The target is a pyrrolo-quinoline quinone repeat domain-containing protein from Streptomyces, possibly just one domain of it.

Target sequence: MDAASGGRRWQRSYGRDTWPTPAVGDGTVYLGSNGWYLWAVDAATGKERWKQETGAAHQSSPTVAEDTVYIGSEDMSLRAVNAATGEERCRLHTRGKVNSPPVVADGSVYVSSQDNFLHAVHT

The site consists mostly of beta strands, one of which offers its backbone for pairing with a 75-residue minibinder.

Starting binder sequence: LNIEDLIFKVENGVASLIDEEEDVEYSIDLDEPPGPPVLSMRMKDPKDSFSPELQAEFIKYAPEIAKKILEELNQ

In silico complex, binder last:
């Protein structure tokens, strides 16, 4: 359900035609791409709030929890970024690509990676 | 999941609890950089995949599993 952009309020093209499902938090839409960027856009207008060049492809939806956005990366990491600015807060290095959406539960983030592990990290 | 039935070992800088019934290893890498410990789970047979039930149990019990590993390390 896309309540913030119910119906066609705005439309934007972001380099490639295919995108993982966006995440929404506090009026902001967060998008990762296979074009090495993470975007945050205003949910009502579609205007860019910030864009961060991550240098890696993102093949799964981000996950927003409070003031942090978590996103998996094909550079074999899970990245945690500031939701307001896109600044990286921390990074978990894995030994395989992280192409599944992170799950946040009870103060921890869970990701599977292509190194055949499921990881739990305390936030 | 009965955490008391899991087999504790330390090998090559990794502290593990082994579930022989589910053929699963839970681990903390002791050589990781400073910060909160990362608890990890893998199937011992790399051809196996995580069932949805096993993943849900990992999420539910992760704090207790991590605590048990750390307790075993401290004796």
């Amino acid at each position: 359900m896309d309540a913030a952009s119910g119906g066609r309020r705005w439309q934007r093209s972001y380099g490639r035609d295919t995108w993982p499902t966006p995440a929404v938090g506090d009026g902001t839409v967060y998008l990762g791409s296979n074009g090495w960027y993470l975007w945050a856009v205003d949910a009502a207008t579609g205007k860019e709030r910030w864009k961060q060049e991550t240098g890696a492809a993102h093949q799964s939806s981000p996950t927003v929890a409070e003031d942090t956005v978590y996103i998996g990366s094909e550079d074999m990491s899970l990245r945690a970024v500031n939701a307001a600015t896109g600044e990286e807060r921390c990074r978990l290095h894995t030994r395989g690509k992280v192409n599944s959406p992170p799950v946040v539960a009870d103060g921890s983030v869970y990701v599977s990676s292509q190194d055949n592990f499921l990881h739990a990290v305390h936030t | 999941l009965n955490i008391e039935d899991l087999i504790f070992k330390v090998e090559n800088g990794v502290a593990s609890l082994i579930d022989e019934e589910e053929d699963v290893e839970y681990s903390i890498d002791l050589d990781e950089p400073p910060g909160p410990p990362v608890l990890s789970m893998r199937m011992k047979d790399p051809k196996d995949s995580f069932s949805p039930e096993l993943q849900a149990e990992f999420i539910k019990y992760a704090p207790e599993i991590a605590k048990k590993i750390l307790e075993e390390l401290n004796q």

Leu39 and Met41, in the binder's fourth strand, form backbone hydrogen bonds with target Ala120 and Leu118, while the binder's helix rests against target Tyr110, Leu118 and Ala120. Every structure and outcome here is computed rather than measured. Each variant mutates the working design, meaning the best binder so far.

Q: Binder loop residue Glu32 has no stable target contact, and Pro37 only grazes target Ala120. Is changing glutamate 32 to arginine and proline 37 to leucine predicted to compromise binding?

A: No, it strengthens predicted binding, and both mutations are kept. Arg32 lies against target Leu92 and hydrogen-bonds to the backbone of target His93, while Leu37 pairs backbones with target His122. Leucine has the backbone NH that proline lacks, which may extend the strand pairing, though either mutation could supply the gain.

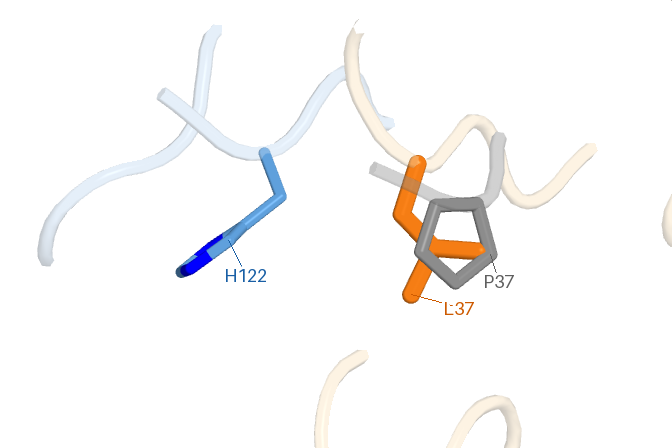
Proline 37 to leucine beside target His122, with the old side chain gray, the new one orange and the target blue. In every panel, a dashed line is a polar contact in that particular model; a bond that most other predictions lack is treated as absent in the text.

Q: Asp29 forms a salt bridge with target Arg95, Met41 touches target Leu118, and Phe58 in the helix covers target Tyr110, Leu118 and Ala120. Do aspartate 29 to isoleucine, methionine 41 to tyrosine and phenylalanine 58 to leucine give a better predicted binder?

A: No, a far worse one, with no reliable placement on the target. Losing the salt bridge or reshaping the hydrophobic patch could be responsible.

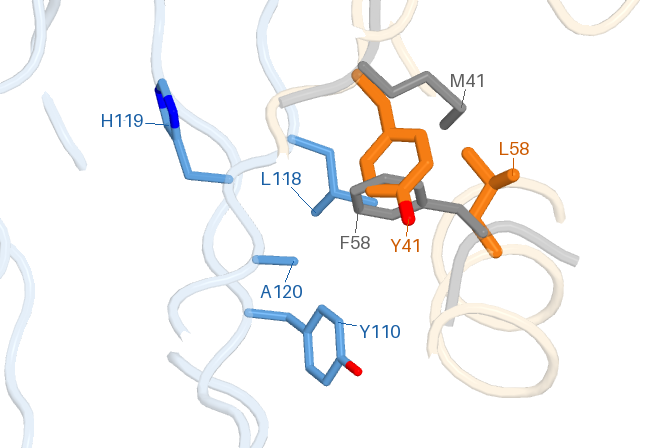
Methionine 41 to tyrosine and phenylalanine 58 to leucine, with target Tyr110, Leu118, His119 and Ala120.

Q: Ser40 touches target Phe117 and hydrogen-bonds to target His119, while Met41 and the helix's Gln55 meet target Leu118. Is modelled complex formation favoured or disfavoured by serine 40 to glutamine, methionine 41 to isoleucine and glutamine 55 to phenylalanine?

A: Strongly disfavoured. No dependable complex emerges, so crowding around the paired strands is only a possible explanation.

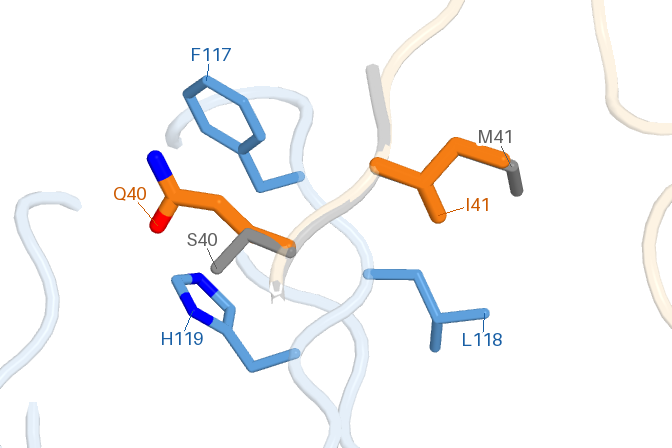
Serine 40 to glutamine and methionine 41 to isoleucine, with target Phe117, Leu118 and His119.

Q: Loop residue Pro36 rests on target Val121, and Ser40 bonds to target His119. Are proline 36 to leucine and serine 40 to valine expected to increase affinity?

A: No, a large decrease is expected, and the binder's position becomes uncertain. Valine cannot supply serine's side-chain hydrogen bond, and removing proline may loosen the loop.

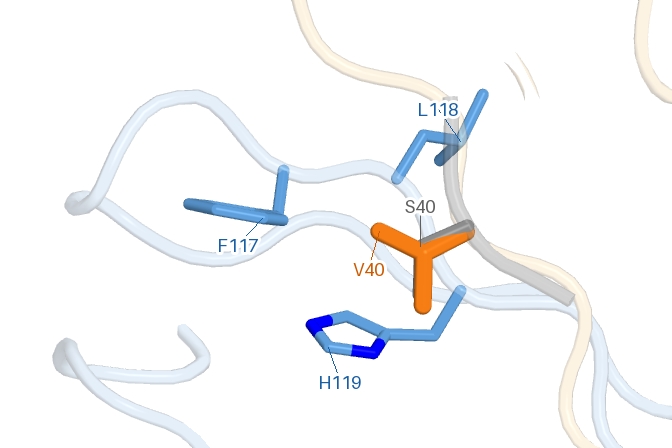
Serine 40 to valine, with target Phe117, Leu118 and His119.

Q: Leu37 pairs with target His122, and Phe58 covers the patch around target Leu118. Do leucine 37 to tyrosine and phenylalanine 58 to isoleucine compromise predicted binding?

A: Yes, severely, leaving no trustworthy bound structure. Branched isoleucine may be a poor substitute for a broad ring, though the tyrosine could also contribute.

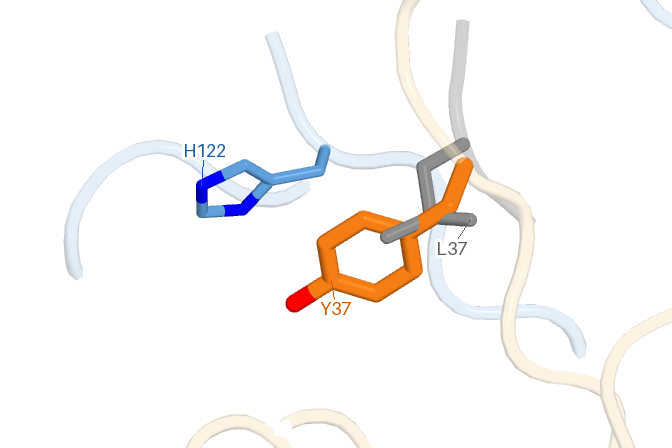
Leucine 37 to tyrosine, with target His122.

Q: Leu39 and Met41 pair with the target strand, while loop residue Phe50 touches target Asn116, Phe117 and Leu118. Is a variant with leucine 39 to phenylalanine, methionine 41 to glutamate and phenylalanine 50 to tyrosine predicted to bind better?

A: No, it is predicted to bind worse. The pairing survives and extends to binder Met43 and target Asn116, and Phe39 adds packing against target Ala120. However, Tyr50 shifts to target Ser100, and binder Ile59 loses its backbone hydrogen bond to target Tyr110. Placing charged glutamate against the target's nonpolar Leu118 may also be costly.

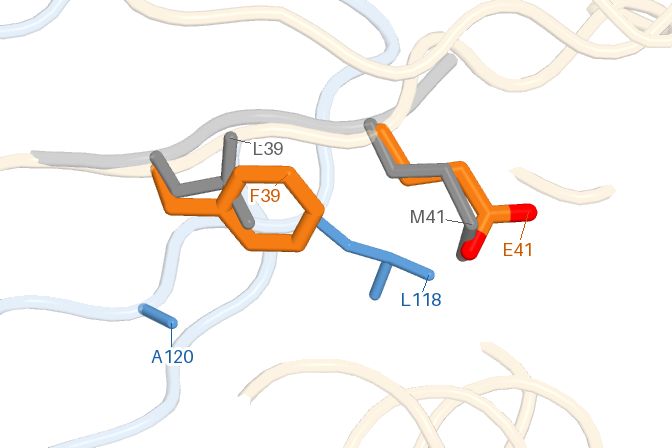
Methionine 41 to glutamate and leucine 39 to phenylalanine, with target Leu118 and Ala120.

Q: Leu39 pairs with target Ala120, and Ile59 in the helix both touches and bonds to target Tyr110. Do leucine 39 to phenylalanine and isoleucine 59 to phenylalanine favour or disfavour the modelled complex?

A: They strongly disfavour it. Phe39 keeps its pairing and leans on target Ala120. Phe59 reaches target Tyr110 and Leu118 but loses the backbone hydrogen bond, and binder Gln55 leaves target Leu118. The added bulk may unseat the helix.

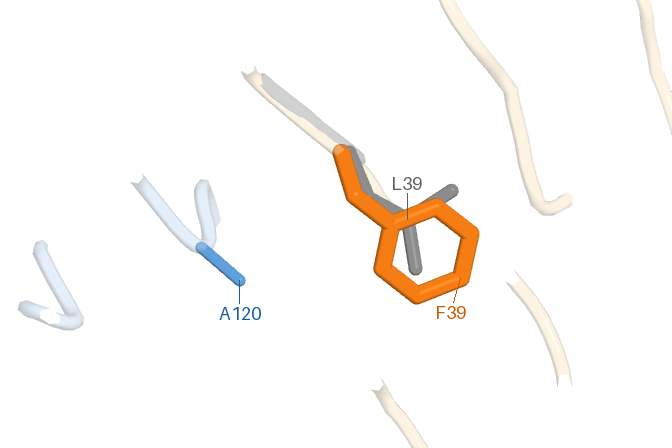
Leucine 39 to phenylalanine, with target Ala120.

Q: In the helix, Ala62 touches target Tyr110, while Ala66 has no lasting target contact. Are alanine 62 to serine and alanine 66 to serine expected to raise affinity?

A: Yes, an increase is expected, and both join the working design. Ser62 hydrogen-bonds to target Tyr110 and Ser66 to target His122, against which binder Leu37 now also packs. The hydroxyls probably satisfy these polar ring groups while adding little bulk.

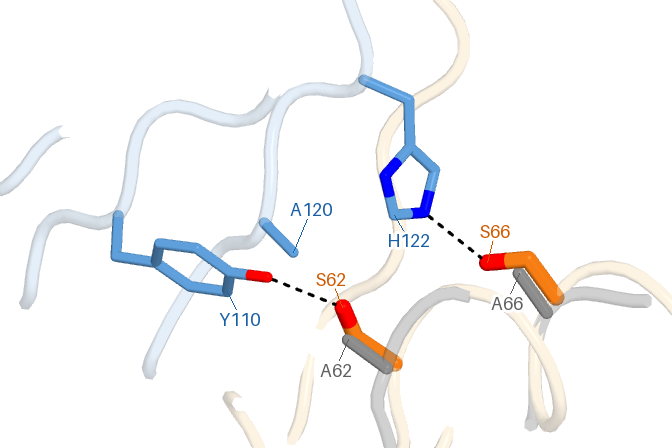
Alanine 62 to serine and alanine 66 to serine, with target Tyr110, Ala120 and His122.

Q: In the binder's loops, Leu37 holds target His122, Pro46 makes a backbone hydrogen bond to target Asn116, and Phe50 lies across target Asn116 to Leu118. Do leucine 37 to glutamine, proline 46 to leucine and phenylalanine 50 to leucine compromise predicted binding?

A: Yes, greatly. The binder cannot be placed with confidence, so contacts cannot tell us which mutation matters.

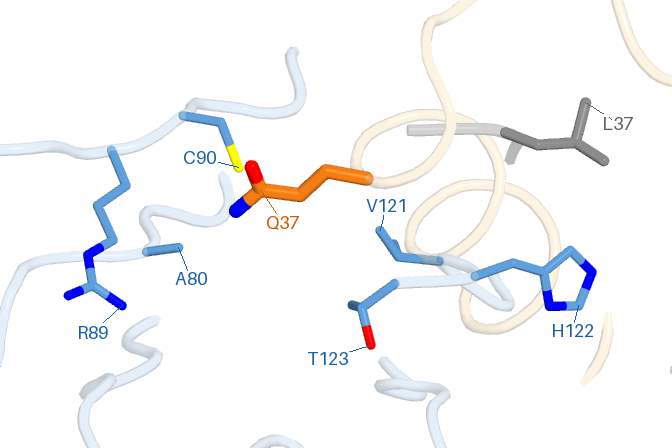
Leucine 37 to glutamine, overlaid on the earlier design's pose near target Cys90, Val121, His122 and Thr123.

Q: Pro36 touches target Cys90 and Val121, Leu37 holds target His122, and Ser62 bonds to target Tyr110. Do proline 36 to threonine, leucine 37 to phenylalanine and serine 62 to phenylalanine make a better predicted binder?

A: No, a much worse one. Phe37 preserves leucine's contacts, but Thr36 only brushes target Val121, and Phe62 meets target Ala120 instead. The helix loses its hydrogen bonds to target Tyr110 and His122, suggesting that a ring at position 62 displaces it.

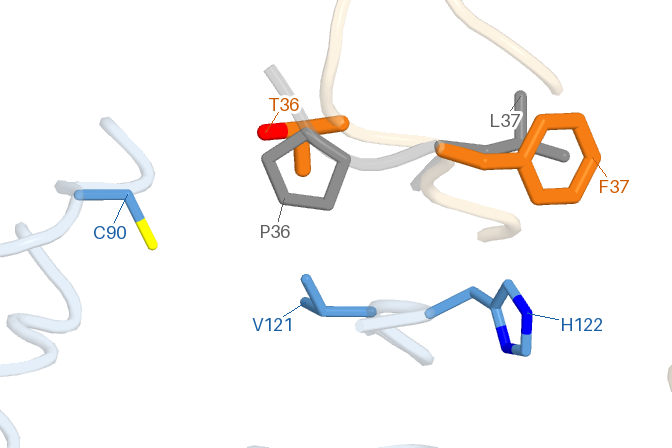
Leucine 37 to phenylalanine and proline 36 to threonine, with target Cys90, Val121 and His122.

Q: Strand residue Arg42 lies against target Phe117, and Phe58 spans target Tyr110, Leu118, His119 and Ala120. Is predicted association favoured or disfavoured by arginine 42 to glutamate and phenylalanine 58 to alanine?

A: Disfavoured. Glu42 still touches target Phe117, but Ala58 makes no consistent contact, and binder Phe50 and Gln55 lose packing too. Removing the ring probably leaves a hollow in the interface.

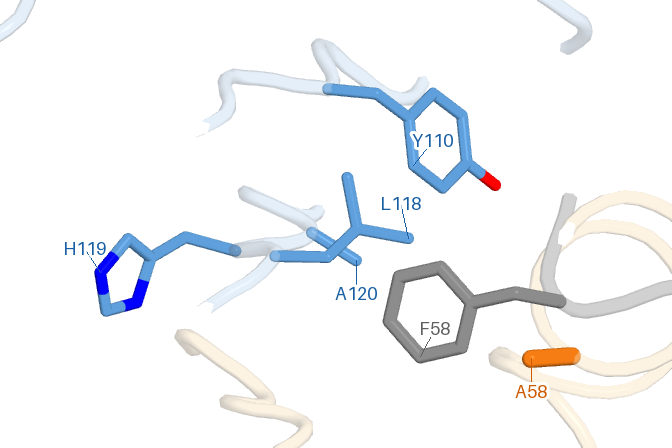
Phenylalanine 58 to alanine, with target Tyr110, Leu118, His119 and Ala120.

Q: Phe58 covers that same patch, and Ile59 engages target Tyr110. Are phenylalanine 58 to tryptophan and isoleucine 59 to glutamate expected to increase affinity?

A: No, little change is expected, and the working design stays as it is. Both new residues keep the old contacts. Tryptophan plausibly supplies an equivalent aromatic surface, and the hydrogen bond at position 59 uses the backbone, which glutamate also provides.

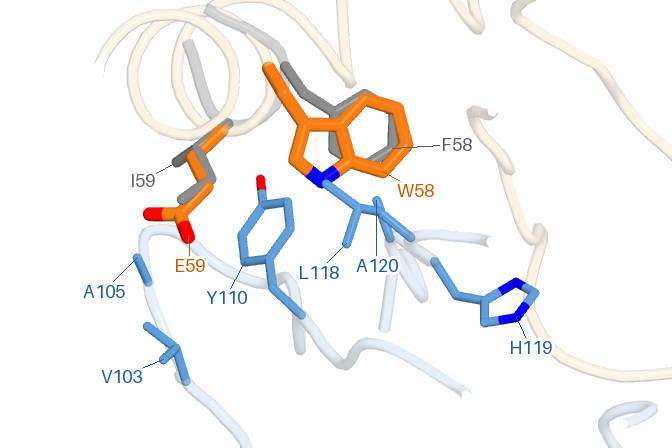
Phenylalanine 58 to tryptophan and isoleucine 59 to glutamate, with target Tyr110, Leu118, His119 and Ala120.

Q: Ser40 and Ser66 hydrogen-bond to target His119 and His122, respectively. Do serine 40 to aspartate and serine 66 to lysine compromise predicted binding?

A: Yes, it is predicted to weaken. Asp40 retains serine's contacts, but Lys66 only skims target His122, and binder Leu37 stops packing there. Lysine may be too long to make the close hydrogen bond, though aspartate's charge could also matter.

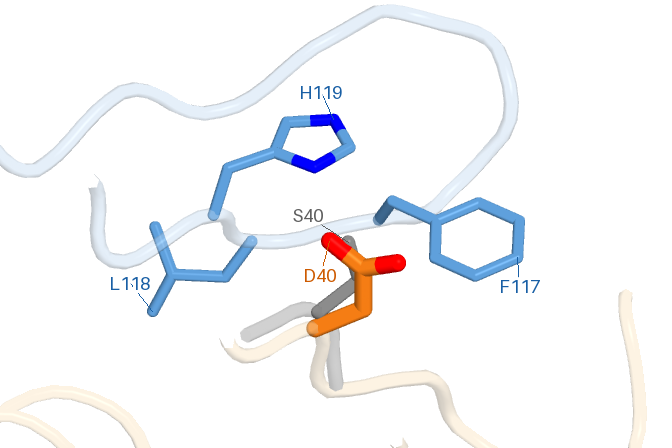
Serine 40 to aspartate, with target Phe117, Leu118 and His119.

Q: Loop residue Gly35 has no regular target partner, Phe50 lies across target Asn116 to Leu118, and Pro63 in the helix grazes target His122. Is a variant with glycine 35 to aspartate, phenylalanine 50 to isoleucine and proline 63 to arginine predicted to bind better?

A: Yes, it is predicted better, and all three are carried forward. Arg63 hydrogen-bonds to target Ser108 and the backbones of target Asp106 and Gly107, and rests against target His122. Asp35 gains no stable contact, Ile50 hardly reaches the target, and binder Met41 stops packing against target Leu118. Arginine's long reach and hydrogen-bond donors probably outweigh those losses, although its effect is not isolated.

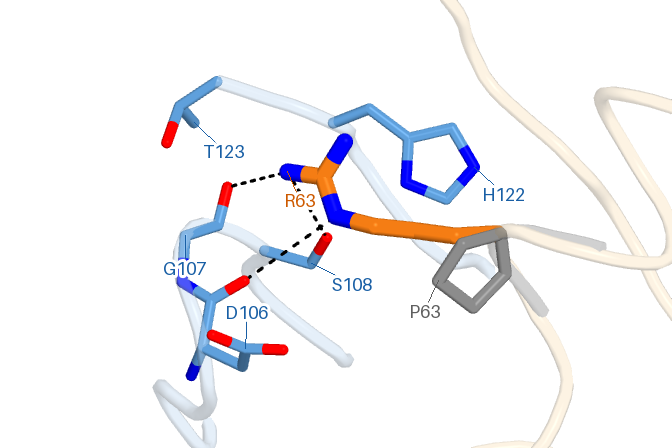
Proline 63 to arginine, with target Asp106, Gly107, Ser108 and His122.

Q: Glu11, in the binder's first strand, has no persistent target contact, while Gln55 touches target Leu118. Do glutamate 11 to alanine and glutamine 55 to arginine favour or disfavour modelled complex formation?

A: They disfavour it heavily, and no convincing bound arrangement appears. Arginine's charge may suit the nonpolar target leucine poorly, or losing Glu11 may disturb the binder's own fold.

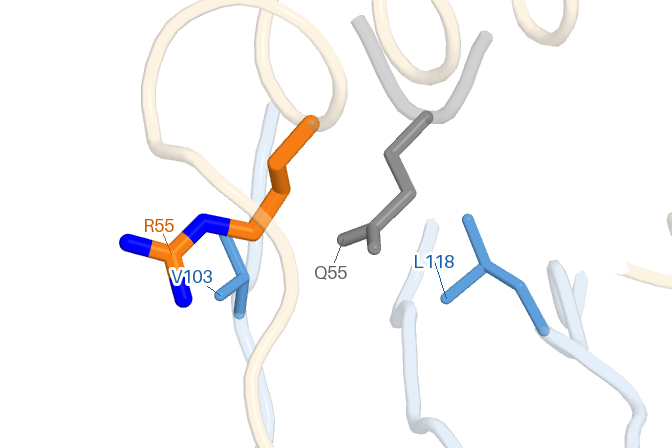
Glutamine 55 to arginine, with target Val103 and Leu118.

Q: Strand residue Val38 sits against target Leu92 and Val121, Arg42 touches target Phe117, and Pro46 now just brushes target Asn116. Are valine 38 to phenylalanine, arginine 42 to valine and proline 46 to threonine expected to increase affinity?

A: No, a decrease is expected. The old contacts persist, Phe38 also reaches target His119, and binder Met41 packs against target Leu118 again, so the contacts do not explain the decline.

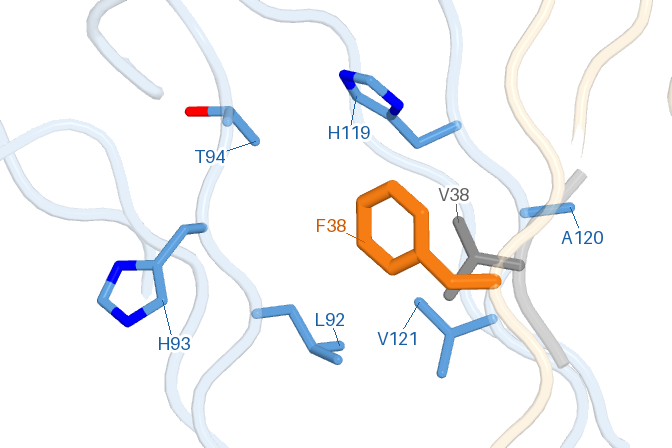
Valine 38 to phenylalanine, with target Leu92, His119 and Val121.

The best design overall carries Arg32, Asp35, Leu37, Ile50, Ser62, Arg63 and Ser66. It is predicted to bind far better than the starting binder, with a confidently modelled interface.

Final binder sequence: LNIEDLIFKVENGVASLIDEEEDVEYSIDLDRPPDPLVLSMRMKDPKDSISPELQAEFIKYSREISKKILEELNQ

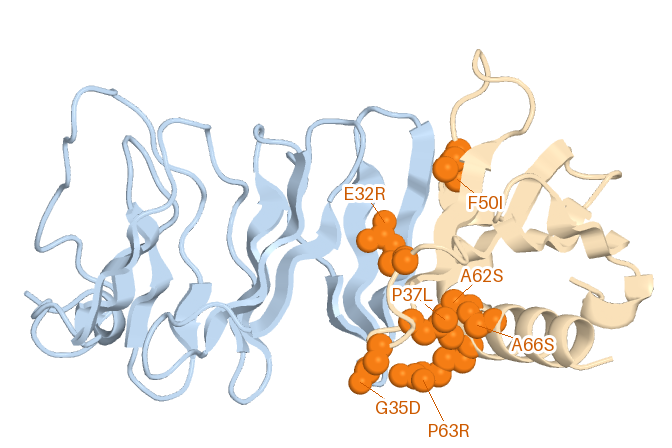
The whole final complex, with the target pale blue, the binder pale orange and side chains that differ from the start as orange spheres.

The predictions favour a binder whose positions 37, 39 and 41 pair backbones with target His122, Ala120 and Leu118. Along this stretch they favour leucine at 37, a compact hydrophobic residue at 38 and a small hydrogen-bonding serine at 40, with Arg32 reaching target Leu92 and His93 nearby.

In the helix, they favour a broad aromatic ring at 58 over target Tyr110, Leu118 and Ala120, with neutral Gln55 alongside. Small hydroxyls at 62 and 66 suit target Tyr110 and His122, and arginine at 63 suits the target's Asp106 to Ser108 segment. A ring at binder position 50 appears dispensable.

Because the mutations come in groups, the warnings are inferences. The predictions disfavour variants that remove the ring at 58, put large side chains at 62 or 66, add rings at 37, 38, 39 or 59, or replace Ser40, Met41 or Gln55 with the residues tried. Overall, they favour preserving the strand pairing and aromatic centre while adding hydrogen bonds around the rim.